# Mutating a nanobody against a bacterial pseudouridine synthase

Target, pseudouridine synthase: MPSTNSIEKSSNNHNAASSFSKGSKLENRLDEKINASKLRYFLFNKPYGVLCQFTDKDGRKTIGDYFNFPKDVYPVGRLDLDSEGLLLLTNDKKLIDYILNSGNKHEREYYVQVEGIPDASAIKQLEEGVEIEGKVTLPAFARIIDDPNFSARTAPIRVRKTVPAAWISLTLIEGRNRQVRKMTASVGYPTLRLVRVRILNLTLNDLKPGKVKEIPAKNFYLHK

Starting nanobody: QVQLVESGGGLVQAGGSLRLSCAASGFIDDVLTHGWYRQAPGKQRELVAAIFELGLIMYADFVEGRFTISRGNAKNTVYLQMNSLSVEDTAVYYCATRAITTARRFSEYWGQGTQVTVSS

This is the structural model for those sequences.
Amino acid sequence: MPSTNSIEKSSNNHNAASSFSKGSKLENRLDEKINASKLRYFLFNKPYGVLCQFTDKDGRKTIGDYFNFPKDVYPVGRLDLDSEGLLLLTNDKKLIDYILNSGNKHEREYYVQVEGIPDASAIKQLEEGVEIEGKVTLPAFARIIDDPNFSARTAPIRVRKTVPAAWISLTLIEGRNRQVRKMTASVGYPTLRLVRVRILNLTLNDLKPGKVKEIPAKNFYLHK
Amino acid sequence: QVQLVESGGGLVQAGGSLRLSCAASGFIDDVLTHGWYRQAPGKQRELVAAIFELGLIMYADFVEGRFTISRGNAKNTVYLQMNSLSVEDTAVYYCATRAITTARRFSEYWGQGTQVTVSS
Repeated sequence: MPSTNSIEKSSNNHNAASSFSKGSKLENRLDEKINASKLRYFLFNKPYGVLCQFTDKDGRKTIGDYFNFPKDVYPVGRLDLDSEGLLLLTNDKKLIDYILNSGNKHEREYYVQVEGIPDASAIKQLEEGVEIEGKVTLPAFARIIDDPNFSARTAPIRVRKTVPAAWISLTLIEGRNRQVRKMTASVGYPTLRLVRVRILNLTLNDLKPGKVKEIPAKNFYLHK
Repeated sequence: QVQLVESGGGLVQAGGSLRLSCAASGFIDDVLTHGWYRQAPGKQRELVAAIFELGLIMYADFVEGRFTISRGNAKNTVYLQMNSLSVEDTAVYYCATRAITTARRFSEYWGQGTQVTVSS
């Protein structure tokens, strides 16, 4: 069995459950919350033009329009309005902290349709790093791929019909603002369509746009 | 020229157990992820289990608590303990490691695979 390290770092006092004392009271409240709430994990294939929030006062489409997520479940990170693909949502604060901590260099993989056909020099530049806003990007993995055959977007892609398009896979270990778009533009191949297909080892698989899949909690271990 | 080498595959009866091992032939610095994957005939390669920094572990749905991924004491050694095996577990199992090398390159290492065959 995998080592399931308990989160039960007892601070100092177990007898608060019988009567209130400073140390054991906190542990009893944590146990009660754990017993009362269930950790939930969801994958969503976010369509183009959908906000990574649950409501919008201006009536724009949000993730809340696609599924009635539990009220304590939140997106882990975000996807831009004009990006598509994999979004993780959970109420597991430890997993959220783990994924959002930039120092942990967590992998995110994108399939990117670009204007033009990148040459080996462009691929090498993407992998070694490009300067964005005065700071060089971290090492990445990049390769040209065959057309992944994603469903057509409801909003058409703005493509110059006389310029060829190509697809690349780009794996990052950081998540700066609009980073993929800035990177491909800087090497001469502007992004036309952007789909996040993987976070760590979670993938879209056959999850269709706008659909949600719940992942069993037993698939995750994060020990203390 | 680092190579990953899997071992521990073979033929086993349904309900049995196997322990797969994966070791690197050289040094891999700054490891991001160790993982086990499998590919059955006519299917796409799929995740079985992965282990990340700080002890995060992820399992595929089909594992259903039957398999356990762990690190060994030796550098860059990873195990997959497989219990309660069924015919559906028959596949080639691959070890994979993703890392950032000392040359600041993102690198992905794969083993050649080890066959696991579960007979009824």

The binder's CDR2 lay against target Tyr98, Leu200–Leu202 and Asn219–Leu222, while CDR3 covered target Pro139–Phe141 and Ile173. All structures and binding effects were computed, not measured. Numbering is sequential along each chain, and mutations always refer to the binder.

## 1. p.Phe52Tyr, p.Glu108Tyr

In CDR2, Phe52 rested on target Leu200 and Asn201; CDR3's Glu108 had no stable partner. With both mutations installed, the design was predicted to be a superior binder and became the running best. Tyr52 added hydrogen bonds to target Asn201, while Tyr108 reached target Phe141 and Arg198. Either could explain the gain.

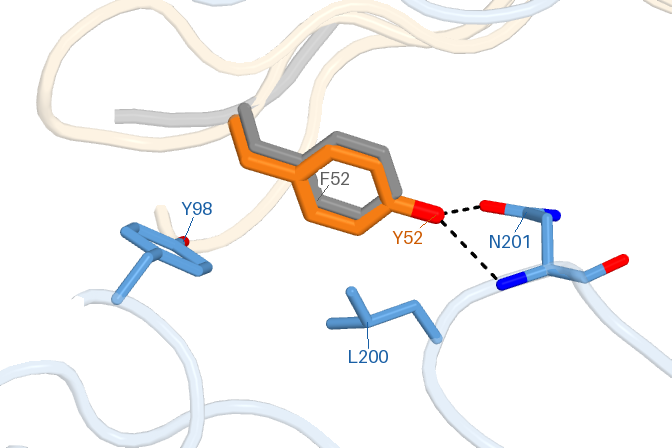
The p.Phe52Tyr mutation, old side chain gray and new orange, with target Tyr98, Leu200 and Asn201 in blue. Each close-up shows one of several predicted models, with close polar atoms joined by dashes; the text goes by what most predictions agree on, which may be fewer bonds.

## 2. p.Glu53Lys

The backbone of CDR2's Glu53 hydrogen-bonded to target Tyr98. With lysine there, predicted binding improved, and the mutation was kept. Lys53 preserved that bond and leaned against target Tyr98 and Asn104; the added packing or removal of the acid may have helped.

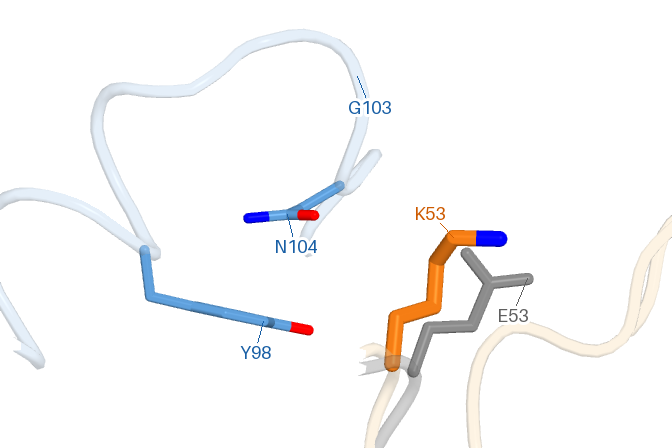
The p.Glu53Lys mutation beside target Tyr98, Gly103 and Asn104.

## 3. p.Thr33His, p.Ala50Gln

Thr33 (CDR1) grazed target Glu107 and Asn201, and Ala50 (CDR2) grazed the latter. The mutant was expected to bind far less avidly than the running best. Both new residues formed hydrogen bonds, but binder Tyr37 and Tyr52 lost bonds to target Asn201, suggesting that Gln50 competed with them.

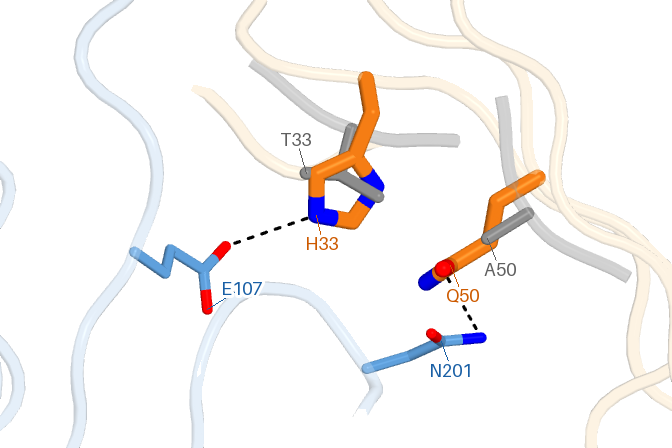
The p.Thr33His and p.Ala50Gln mutations with target Glu107 and Asn201.

## 4. p.Tyr52Pro, p.Tyr59Glu

In CDR2, Tyr52 hydrogen-bonded to target Asn201, and Tyr59 paired backbones with target Asn219. Modelled binding was much looser than the running best's. Those bonds disappeared, leaving Pro52 scarcely in contact and Glu59 against target Tyr221, perhaps because the loop had shifted.

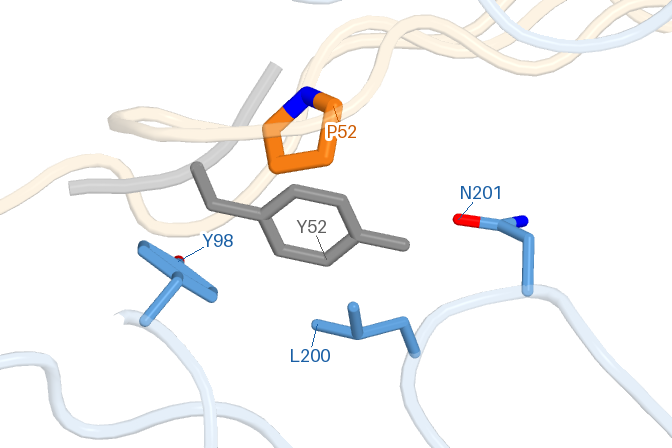
The p.Tyr52Pro mutation near target Tyr98, Leu200 and Asn201.

## 5. p.Phe106Leu

CDR3's Phe106 covered target Glu107, Pro139–Phe141, Thr171 and Ile173. Introducing leucine left predicted affinity about the same, and it was not adopted. Leu106 still met target Pro139, Ala140 and Ile173, so a smaller hydrophobic residue apparently sufficed.

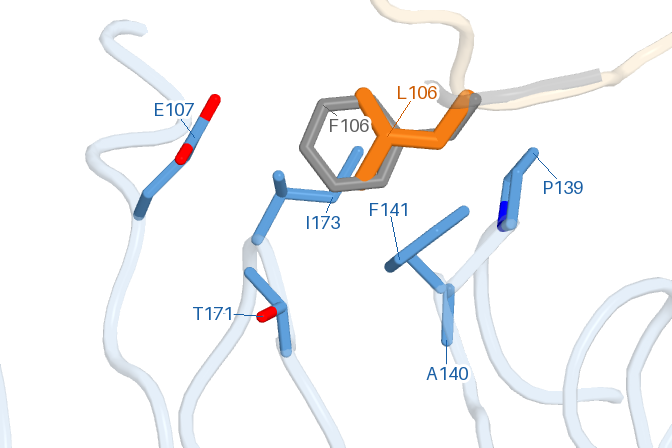
The p.Phe106Leu mutation against target Pro139–Phe141 and Ile173.

## 6. p.Lys53Pro

Binder Lys53 touched target Tyr98 and Asn104. With proline in place, the model appeared to match the running best, which stood. Pro53 kept only the backbone bond to Tyr98, suggesting that lysine's earlier benefit came mainly from removing glutamate.

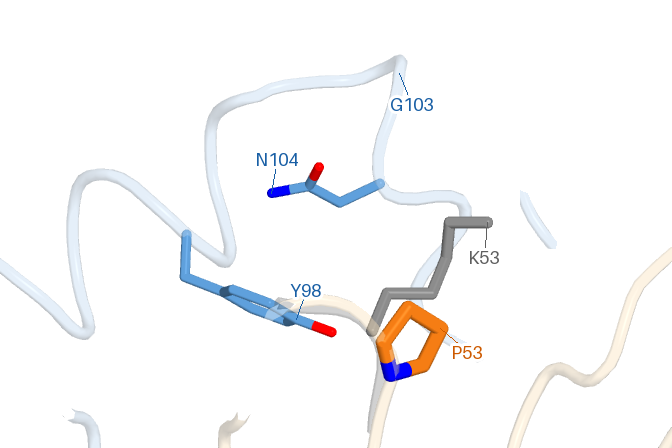
The p.Lys53Pro mutation beside target Tyr98, Gly103 and Asn104.

## 7. p.Met58Gln

CDR2's Met58 nestled among target Leu200, Leu202 and Phe220. The glutamine design was predicted to be a roughly equivalent binder and was set aside. Gln58 hydrogen-bonded to the backbone of target Asn201, possibly offsetting lost hydrophobic contact.

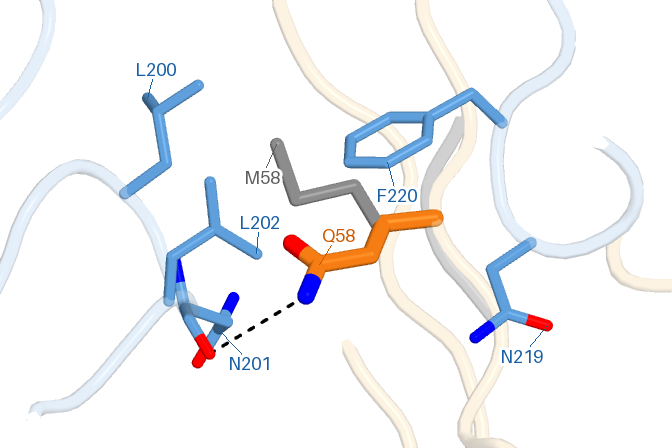
The p.Met58Gln mutation among target Leu200–Leu202 and Phe220.

## 8. p.Leu32Val, p.Gly55Tyr, p.Phe106Asn

Leu32 (CDR1) touched target Lys105 and Ile173, Gly55 (CDR2) paired backbones with target His223, and Phe106 covered the patch around target Phe141. Predicted binding became far worse. The binder could not be placed reliably, so no contacts explained the loss or singled out a mutation.

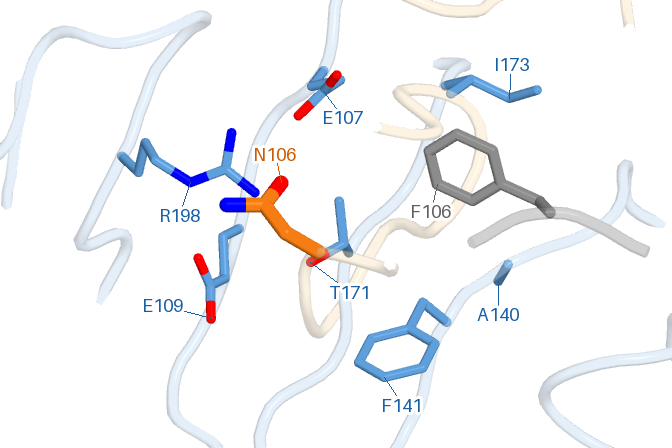
The p.Phe106Asn mutation, overlaid on the earlier design's pose, near target Ala140, Phe141 and Ile173.

## 9. p.Met58His, p.Ile100Val

Binder Met58 contacted target Leu200, Leu202 and Phe220; Ile100 (CDR3) met target Ile173. The mutant was expected to bind much like the running best and was not retained. His58 kept the Leu202 and Phe220 contacts, while Val100 largely withdrew. New hydrogen bonds elsewhere may have compensated.

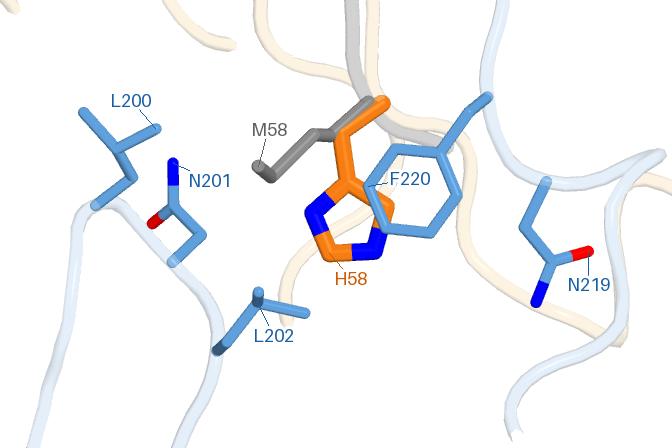
The p.Met58His mutation among target Leu200–Leu202 and Phe220.

## 10. p.Ile57Val, p.Arg104Trp, p.Ser107Val

Ile57 (CDR2) paired backbones with target Tyr221. In CDR3, Arg104 hydrogen-bonded to the target backbone at Glu128 and Thr137, and Ser107 grazed target Phe141. Computed binding was about level with the running best, which stayed. Val57 preserved the pairing, Val107 found no lasting partner, and Trp104 lay on target Leu138 and Pro139, possibly trading hydrogen bonds evenly for packing.

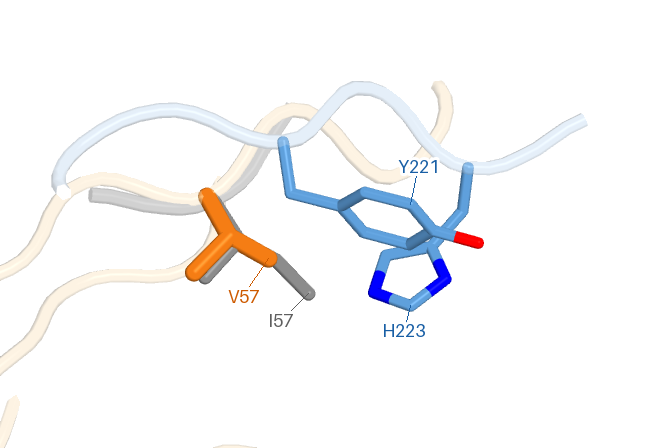
The p.Ile57Val mutation beside target Tyr221 and His223.

## 11. p.Phe106Asp

Binder Phe106 spanned the largely nonpolar patch bordered by target Glu107. Introducing aspartate sharply lowered predicted affinity. Asp106 reached only target Pro139 and Ala140. Since leucine had been tolerated, the likely cost was placing a negative charge on a hydrophobic surface near another acid.

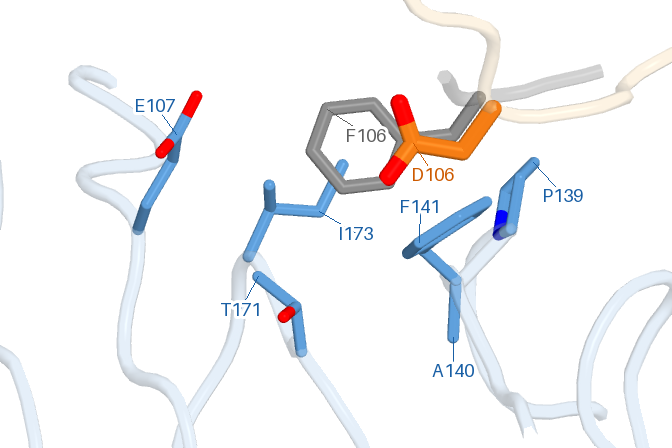
The p.Phe106Asp mutation with target Glu107 and Pro139–Phe141.

## 12. p.Leu54Gly, p.Phe106Leu, p.Tyr108Glu

Leu54 (CDR2) rested on target Tyr98 and Phe106 on its patch; binder Tyr108 no longer held a steady contact. With all three mutations, the design was predicted to outbind the running best and replaced it. Leu106 covered target Pro139–Phe141, binder Arg98 gained contact with Phe141, and Gly54 and Glu108 only skimmed the target. Leu106 alone had been neutral, implicating the other mutations or the combination, but the contacts gave no clear cause.

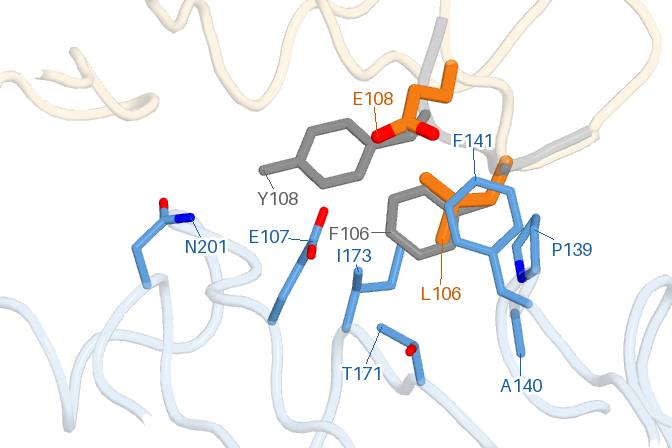
The p.Phe106Leu and p.Tyr108Glu mutations with target Glu107, Pro139–Phe141 and Ile173.

## 13. p.Gly54Asp, p.Ser107Glu

Binder Gly54 brushed target Tyr98, Asn104, Leu222 and His223, while binder Ser107 grazed target Phe141. With both acids installed, the design was predicted to be a far inferior binder. Asp54 pressed on Tyr98 and Asn104, and the new glutamate stayed peripheral. Stripping water from the aspartate may have been costly, though neither mutation was tested alone.

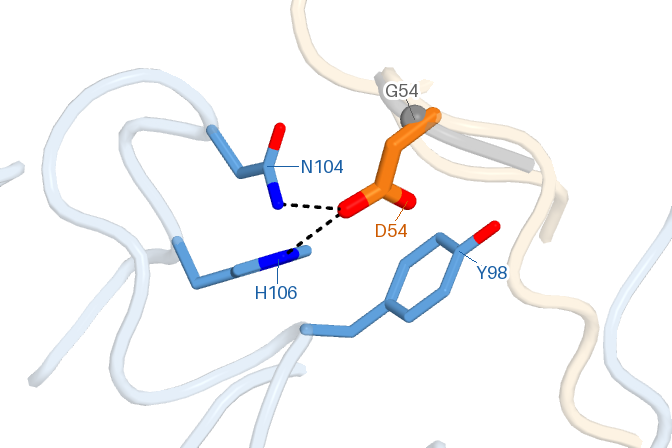
The p.Gly54Asp mutation near target Tyr98, Asn104 and His106.

## 14. p.Gly54Tyr, p.Leu56Ile

In CDR2, Gly54 made only glancing contacts, whereas Leu56 sat among target Leu95, Tyr98 and Leu222. Predicted binding worsened. Tyr54 settled on target Tyr98 and Asn104, Ile56 exchanged target Leu222 for Lys94, and binder Lys53 lost its backbone bond. Added bulk or altered branching may have displaced the loop.

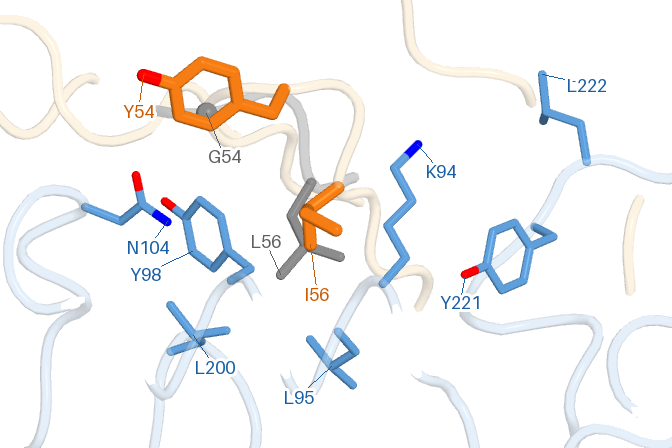
The p.Leu56Ile and p.Gly54Tyr mutations with target Lys94, Leu95, Tyr98, Asn104 and Leu222.

## 15. p.Asp30Glu

CDR1's Asp30 formed a salt bridge with target Lys105. The mutant was expected to bind about as avidly as the running best and was not carried forward. Glu30 kept the bridge, so side-chain length apparently mattered little.

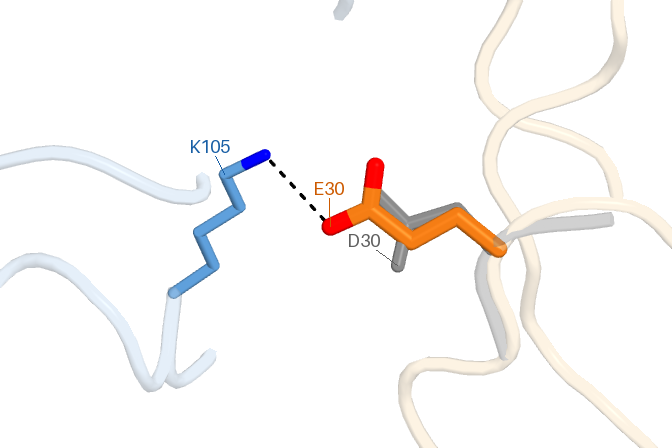
The p.Asp30Glu mutation beside target Lys105.

## 16. p.Ala50Glu, p.Lys53Trp

Binder Ala50 grazed target Asn201, and binder Lys53 contacted target Tyr98 and Asn104. Modelled binding was far looser than the running best's. Trp53 kept those contacts, but Glu50 bonded to Asn201 as binder Tyr37 let go, echoing design 3. The salt bridge from binder Asp30 also broke, so either mutation could have contributed.

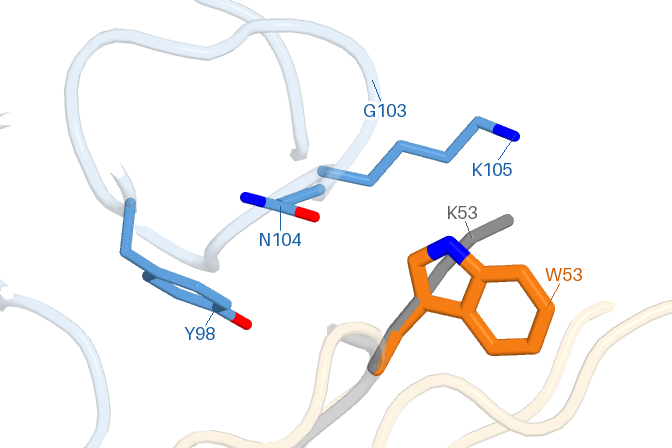
The p.Lys53Trp mutation near target Tyr98, Asn104 and Lys105.

## 17. p.Tyr52Phe, p.Arg98Gly, p.Leu106Asp

Binder Tyr52 hydrogen-bonded to target Asn201; in CDR3, Arg98 formed a salt bridge with target Glu107, and Leu106 covered target Pro139–Phe141. Introducing these mutations greatly lowered predicted affinity. All those interactions vanished, and Asp106 sat near the like-charged Glu107. The losses probably compounded.

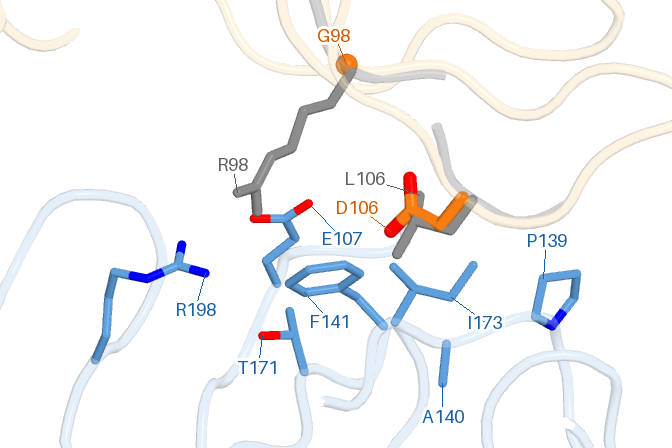
The p.Leu106Asp and p.Arg98Gly mutations with target Glu107, Pro139–Phe141 and Arg198.

## The final design and the target's preferences

Design 12 was the best overall, predicted to bind far better than the start. It carried p.Phe52Tyr, p.Glu53Lys, p.Leu54Gly and p.Phe106Leu, with position 108 restored to glutamate.

Final nanobody: QVQLVESGGGLVQAGGSLRLSCAASGFIDDVLTHGWYRQAPGKQRELVAAIYKGGLIMYADFVEGRFTISRGNAKNTVYLQMNSLSVEDTAVYYCATRAITTARRLSEYWGQGTQVTVSS

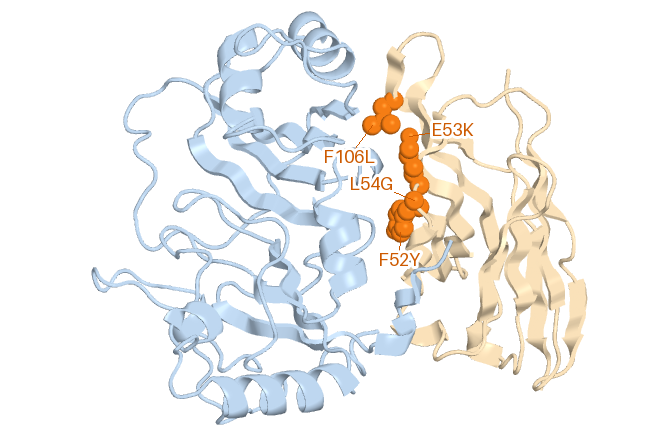
The final complex, target pale blue and binder pale orange, with side chains differing from the start as orange spheres.

In CDR2, the predictions favored designs with Tyr52 hydrogen-bonding to target Asn201 alongside framework Tyr37, leucine at 56, and backbone pairing through 57 and 59. Small residues at 50 and 54 fared best, although these preferences all rested on combined mutations. Lysine or proline was preferred to glutamate at 53, while 58 tolerated polar replacements.

Elsewhere, they favored phenylalanine or leucine at binder position 106, over target Pro139–Phe141. The best designs also kept Arg98 opposite target Glu107 and an acid at 30 opposite target Lys105. The clearest choice to avoid was aspartate at 106; less certainly, the predictions disfavored long polar residues at 50, proline at 52, and aspartate or tyrosine at 54.